Engineer: The surface this antibody Fv covers runs from a loop and strand across to a helical patch on actinodefensin-associated protein B, from Streptosporangiaceae.

The target sequence is MSARVAPHIILTPLPLGGAIMMDKLTLGTAELGEAEMTLLRSILEGAERPQGELVEQMRHIGWLIVEGND

The starting design is VH: QVQLQQSGPGLVKPSQTLSLTCGISGDKGSLRGYVWNWLRQSPSRGLEWLGRTAYFTDPMNDYAVSMKSRITINPDTSRNQFSLQLNSVTPEDTAVYYCARELRLGGIRLFGTFAVWGRGTLVTVSS VL: QSVLTQPPSASGTPGQRVTISCSGSSSIIERGVVNWYQQVPGKPPKLLIYYNDKRPSGVSDRFSGSKSGTSASLAISGLQSEDEADYYCEAVHGSLDGSVFGGGTKLTVL

Folding the sequences together gives this model.
């Protein structure tokens, strides 16, 4: 399984930890805490499976794209 | 369940200021952490978005371009409410005014997705 | 004309499936987000469908949304008398400086 942030989503890491995600088409946003950003980074790098509540919410609205075999 | 309670006068004279308040109560009824909107509805114009206030660390306001010169939205955390002021009204501002909260999926805020609505306040602008 | 165009009326009989269309440009329909609201007379709008095809908790699975190209659709299956209401589409896109609503469709249940 691989995961990537959708092309219309801007992910901006914050200097003190965490991140802001923004949908540049609709201006929807999410603020990620340090733990959430660490998890997301691990998923994007392939070190962890794309699972959990945050991932399911982002997949649900198309902010995270998960591609797997099959 | 969050509940939105609107208050304010139903009759305003032309050139005066329309002022409405939306009180927030109920389960998960906190001003902080959400995006709060004013909209209106009239037979001639239908549903229109007027503006919003997003209150996280500090309030951040956005107004419809057509309204920017006349509108102010103020959050008030101490009273757990937010207000609408619309200056220099004309009869074209006659409408039912609604406050609304945007949908939130965990930490994700879906701007323009109005999930919870107040009951509406008819405001008539007439001499 | 409005940015989003809906038919002014629609009708059906109990048990039927009805669709309500919402037409706009590809930049706001295809590349934006479409929401749907139900409004019973004398009440505020109620969110039925968000993000094109998602249902909020508590909304019946008889309601579904879809979009393709320059058009979005709300489908209501198993029509019931309680579905008689006005239905509004809304589009959300950065170019709209917020959001815009269609003119509404009055659904009559015969």

What holds them together?

Analyst: Every structure and effect here comes from computation, not measurement. Numbering is sequential along each chain; binder residues carry VH or VL, and the rest are the target's.

CDR-H3 lies along the strand and reaches the helix, with VH I108 against A30, Q57, M58, I61 and W63, and VH F111 against L27 and G28. The light chain covers the loop at L25 and T26 and also meets H60 and I61.

Engineer: Does VH R109D compromise binding relative to the starting design?

Analyst: No, it is predicted to match it, so the start remains the working design. This CDR-H3 residue hydrogen-bonds to T29 backbone to backbone, a link that survives the charge reversal. New contacts from VH L105 to Q57 and VH I108 to L54 bring no clear benefit.

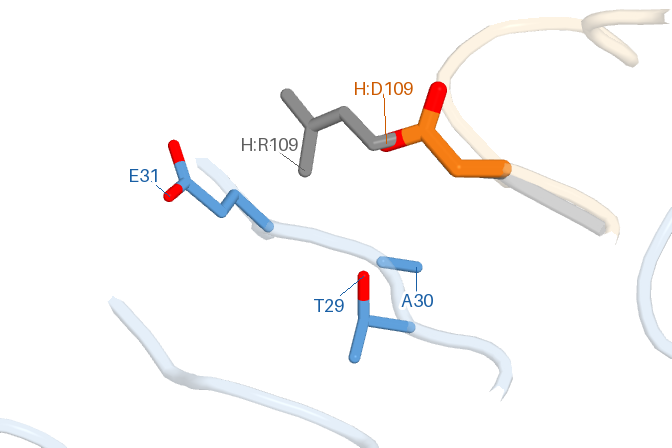
VH R109D beside target T29, A30 and E31, with the old side chain gray, the new one orange and target residues blue, as in all close-ups. Here and below, any dashes link polar atoms that lie close in one sampled model; the description keeps to bonds found in a majority of the models.

Engineer: For VL R31G, which way does binding move?

Analyst: The prediction shows no real change, and the arginine stays. It only grazes L25 from CDR-L1, as does the glycine, so the long side chain appears to add little.

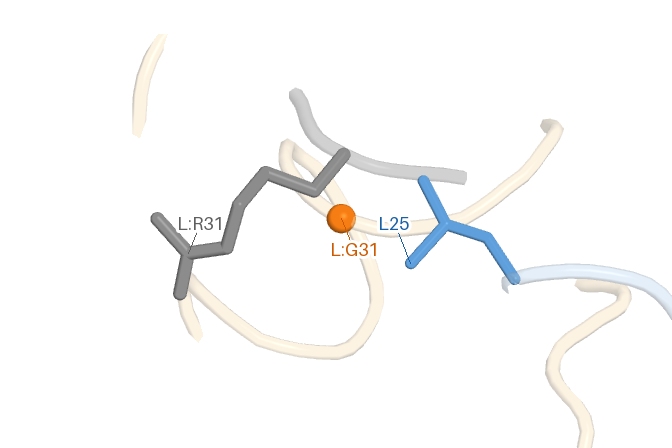
VL R31G near target L25.

Engineer: After VL Y50S, does binding go down?

Analyst: Yes, predicted binding goes down. This framework tyrosine hydrogen-bonds to H60. Serine keeps a hydroxyl but probably cannot reach as far, although the candidate has no reliable modelled placement to confirm that.

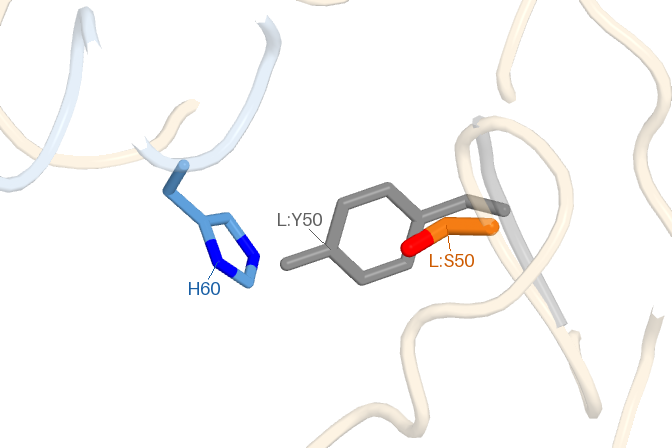
VL Y50S near target H60, with the variant laid onto the earlier design's pose.

Engineer: If VL Y51N were made, would binding suffer?

Analyst: Yes, it is expected to suffer. This CDR-L2 tyrosine hydrogen-bonds to D23 while resting against I61. The candidate's pose is uncertain, but a short amide is unlikely to supply both the polar reach and the broad ring surface. Both tyrosines stay.

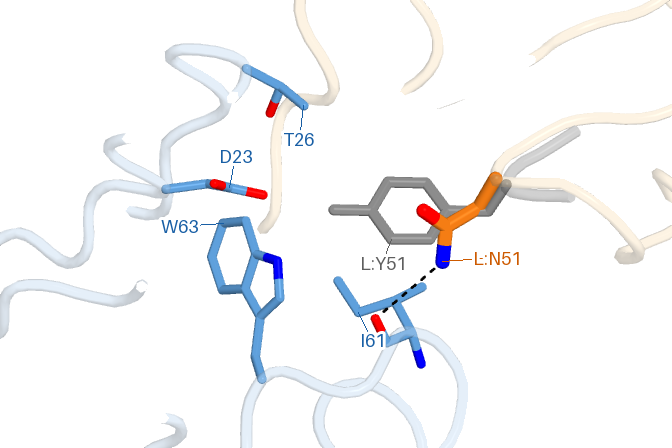
VL Y51N with target D23, T26, I61 and W63.

Engineer: Does VH R109Q cost us anything?

Analyst: No, computed binding holds about level, and the working design is unchanged. Glutamine keeps the backbone bond to T29, though VH F111 loses its contact with L27. In this background, positive, negative and neutral side chains fare alike.

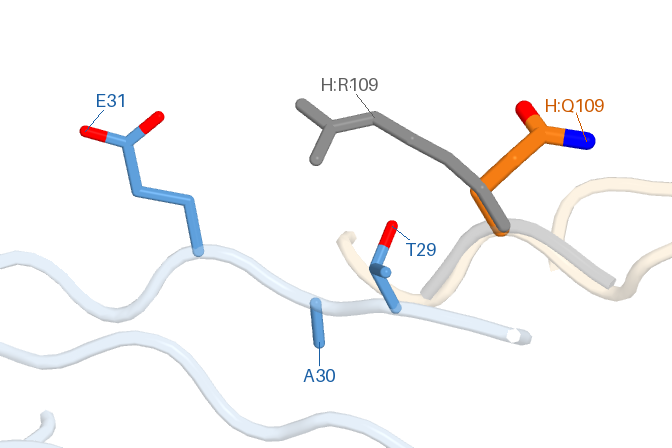
VH R109Q beside target T29, A30 and E31.

Engineer: Does VL V92Q compromise binding?

Analyst: Yes, the prediction is weaker, so valine stays. It sits in CDR-L3 against T26. A longer, polar glutamine may fit poorly where a compact hydrophobic group serves, but the model cannot place this candidate with confidence.

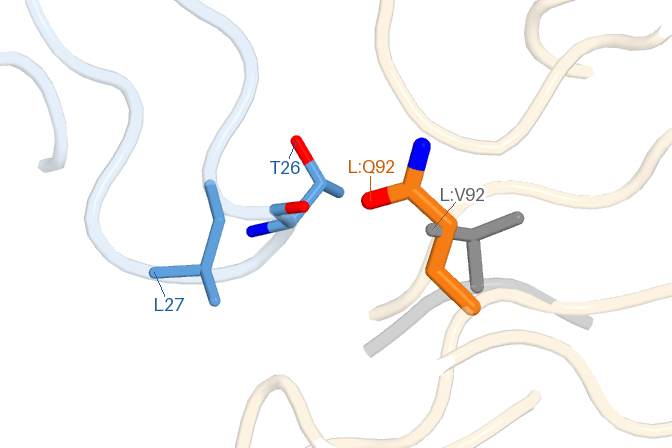
VL V92Q near target T26 and L27, with the variant laid onto the earlier design's pose.

Engineer: In which direction does VL G94A take binding?

Analyst: Upward: predicted binding improves, and this becomes the working design. Alanine preserves the glycine's backbone hydrogen bond from CDR-L3 to L25 and adds contact with L27. Its methyl group plausibly covers some of that leucine's hydrophobic surface without disturbing the bond. Meanwhile VH I108 trades contact with A30 for L54.

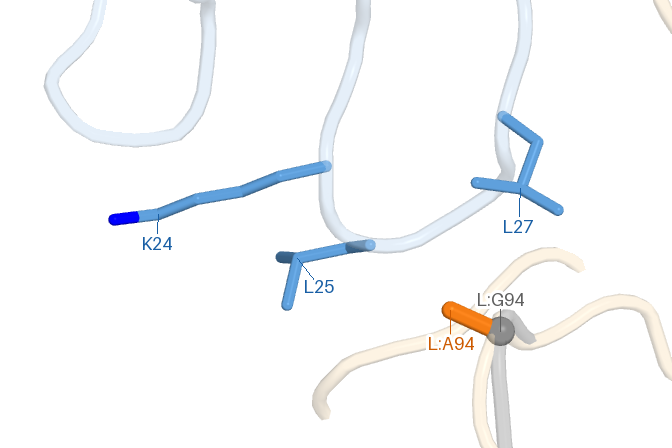
VL G94A with target K24, L25 and L27.

Engineer: Does binding drop after VH G107S?

Analyst: No, it stays level in the prediction, and serine is not adopted. The CDR-H3 glycine lightly brushes T29, A30, E31 and Q57. Serine extends that to L32, E36 and L54 without settling firmly against any of them, and VH I108 shifts back from L54 to A30.

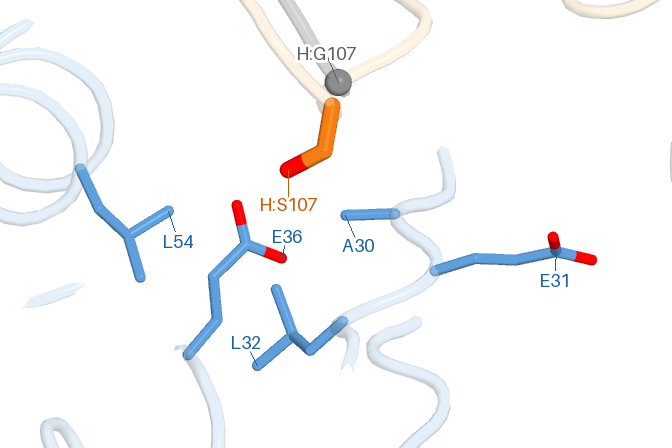
VH G107S with target A30, E31, L32, E36 and L54.

Engineer: If VH R109D were made now, with VL A94 in place, would binding suffer?

Analyst: No, it is predicted to improve, and the aspartate is carried forward. The backbone bond to T29 is the same before and after, so the contacts do not explain the gain. A mutation that looks neutral in one background can be worth revisiting in another.

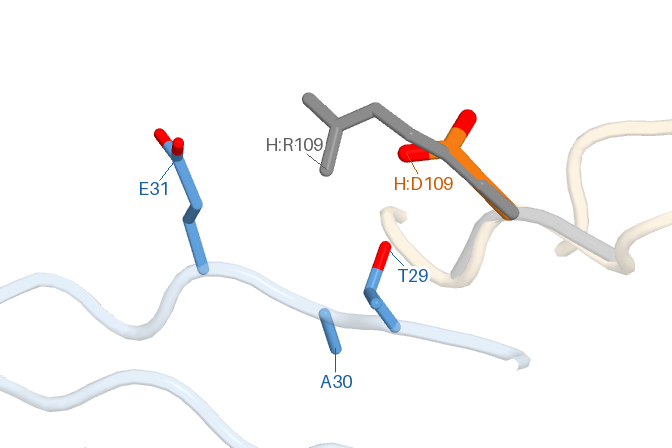
VH R109D beside target T29, A30 and E31.

Engineer: Does VH D109T + VL Y50H cost us anything?

Analyst: Yes, a great deal of predicted binding is lost, and neither is kept. In the working design, VH D109 bonds to the T29 backbone, while VL Y50 now only skims H60. The candidate has no dependable pose, and the loss cannot be assigned to either mutation alone.

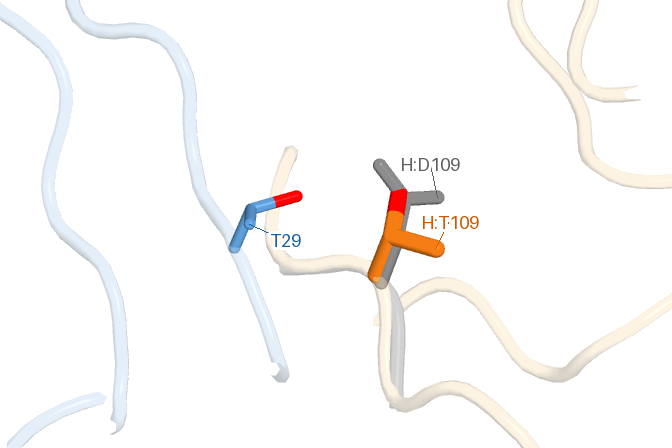
VH D109T near target T29.

Engineer: Does VH G107L compromise binding relative to the working design?

Analyst: No, it is a predicted improvement, and leucine joins the working design. Where glycine has only faint contact with T29, A30, E31 and L54, leucine nestles against L32 and E36. Since serine makes no difference in the earlier background, hydrophobic bulk and reach seem to be what this site rewards.

The gain comes despite losses elsewhere: VH L105 leaves Q57, VH I108 leaves L54, and VL Y51 gives up a hydrogen bond it has been making to W63.

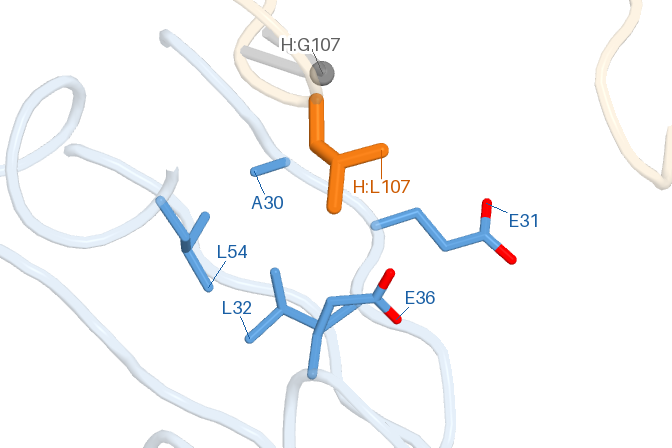
VH G107L with target A30, E31, L32, E36 and L54.

Engineer: Which way does binding go with VH L105I + VH G106I?

Analyst: Sharply downward in the prediction, so both are dropped. In the working design, VH L105 is only just in touch with Q57, H60 and I61, and VH G106 with Q57. Adjacent isoleucines, branched close to the backbone, might restrict the shape of CDR-H3 or crowd the helix. With no trustworthy pose and neither mutation tried alone, that remains a guess.

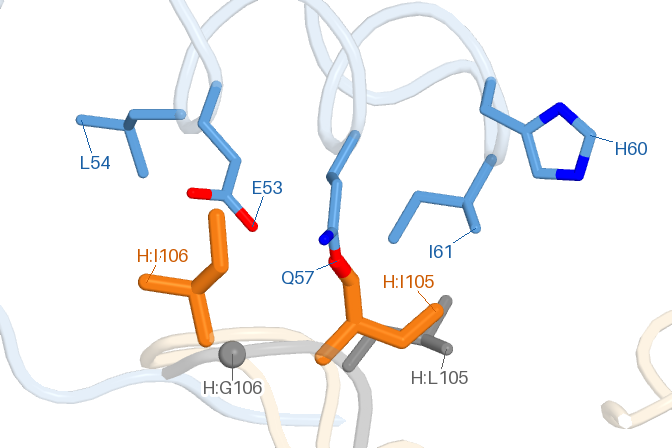
VH L105I + VH G106I with target E53, L54, Q57, H60 and I61.

Engineer: After VH D109V, does binding go down?

Analyst: Yes, modelled binding falls, and aspartate stays. Valine retains the backbone bond to T29, so the contacts leave the drop unexplained. Arginine, glutamine and aspartate are all polar and unbranched next to the backbone, which suggests that valine's hydrophobicity or shape is the problem.

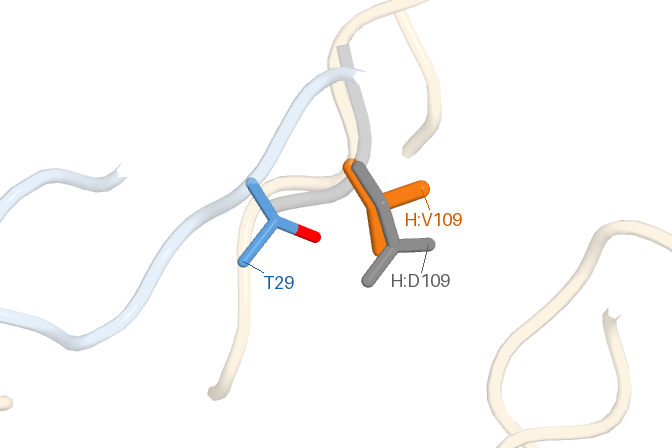
VH D109V beside target T29.

Engineer: Would binding suffer with VL G32R?

Analyst: Yes, it is expected to suffer badly, so glycine stays. This CDR-L1 residue sits at the fringe of T26, and the arginine candidate cannot be positioned reliably. There may be no room for a large side chain, or the loop may need glycine's backbone freedom.

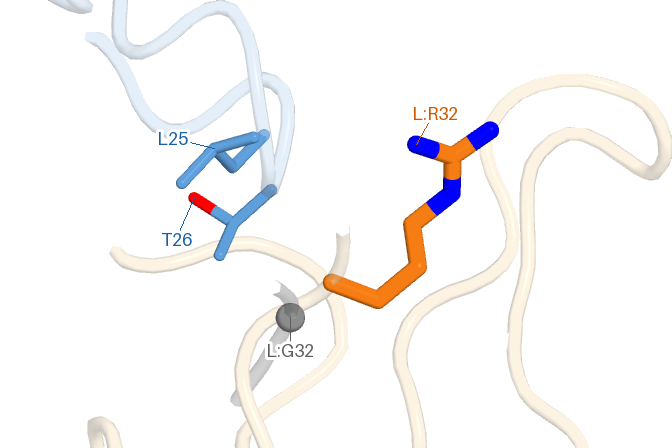
VL G32R near target L25 and T26.

Engineer: Does VH M60S + VL R31D cost us anything?

Analyst: No, the pair gains predicted binding, and both are kept. VH position 60, in CDR-H2, makes no consistent target contact as methionine or serine. VL D31 brushes T26 as well as L25, which the arginine also brushes. Such faint contacts hardly explain the gain, and neither mutation can be credited separately.

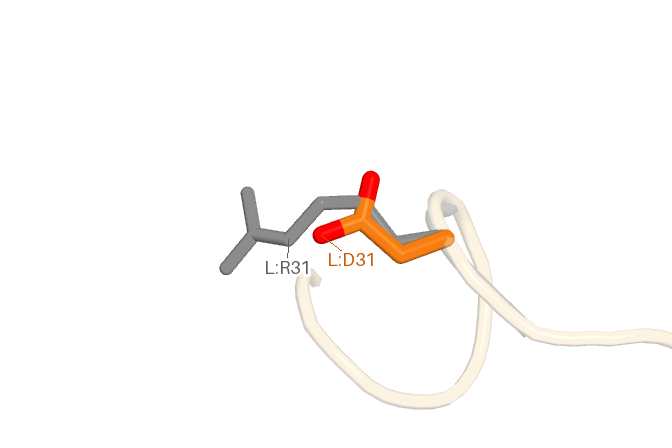
VL R31D, with no target residue close enough to be drawn.

Engineer: Which design comes out best overall?

Analyst: That last candidate, which carries VH M60S + VH G107L + VH R109D and VL R31D + VL G94A. It is predicted to bind far better than the start, with a confidently modelled interface.

Its sequence is VH: QVQLQQSGPGLVKPSQTLSLTCGISGDKGSLRGYVWNWLRQSPSRGLEWLGRTAYFTDPSNDYAVSMKSRITINPDTSRNQFSLQLNSVTPEDTAVYYCARELRLGLIDLFGTFAVWGRGTLVTVSS VL: QSVLTQPPSASGTPGQRVTISCSGSSSIIEDGVVNWYQQVPGKPPKLLIYYNDKRPSGVSDRFSGSKSGTSASLAISGLQSEDEADYYCEAVHASLDGSVFGGGTKLTVL

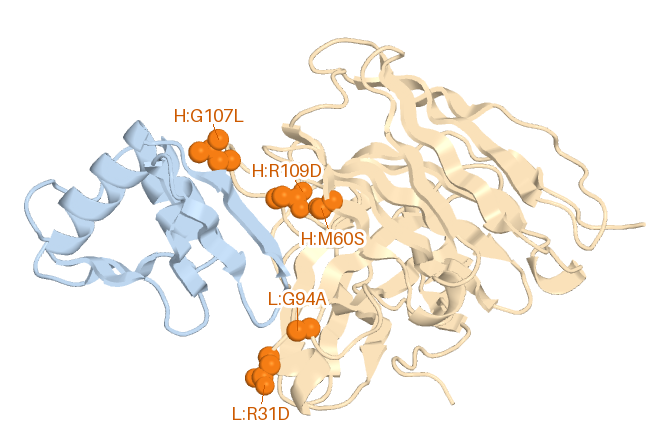
The whole final complex, with the target pale blue, the binder pale orange and side chains that differ from the start shown as orange spheres.

Engineer: So what does this target want from a binder?

Analyst: The predictions favor backbone hydrogen bonds along the loop and strand, flanked by hydrophobic contact. VL A94 bonds to L25 and lies against L25 and L27, while VH 109 bonds to T29 and does best as aspartate among the residues tried. VL V33 and a compact VL V92 cover T26, VH F111 covers L27, and VH T57 hydrogen-bonds to E31.

On the helical side, they favor large aliphatic side chains: VH L107 against E36, VH I108 against Q57, M58, I61 and W63, and VH L110 against I61. They also favor keeping both light-chain tyrosines, with VL Y50 bonded to H60 and VL Y51 resting on I61, now bonded to T26. VL K54 adds a bond to the H60 backbone.

They argue against shrinking either tyrosine, or placing glutamine at VL 92, valine at VH 109 or arginine at VL 32. The pairs VH L105I + VH G106I and VH D109T + VL Y50H are also best avoided. Light contact in the model does not make a position free to change.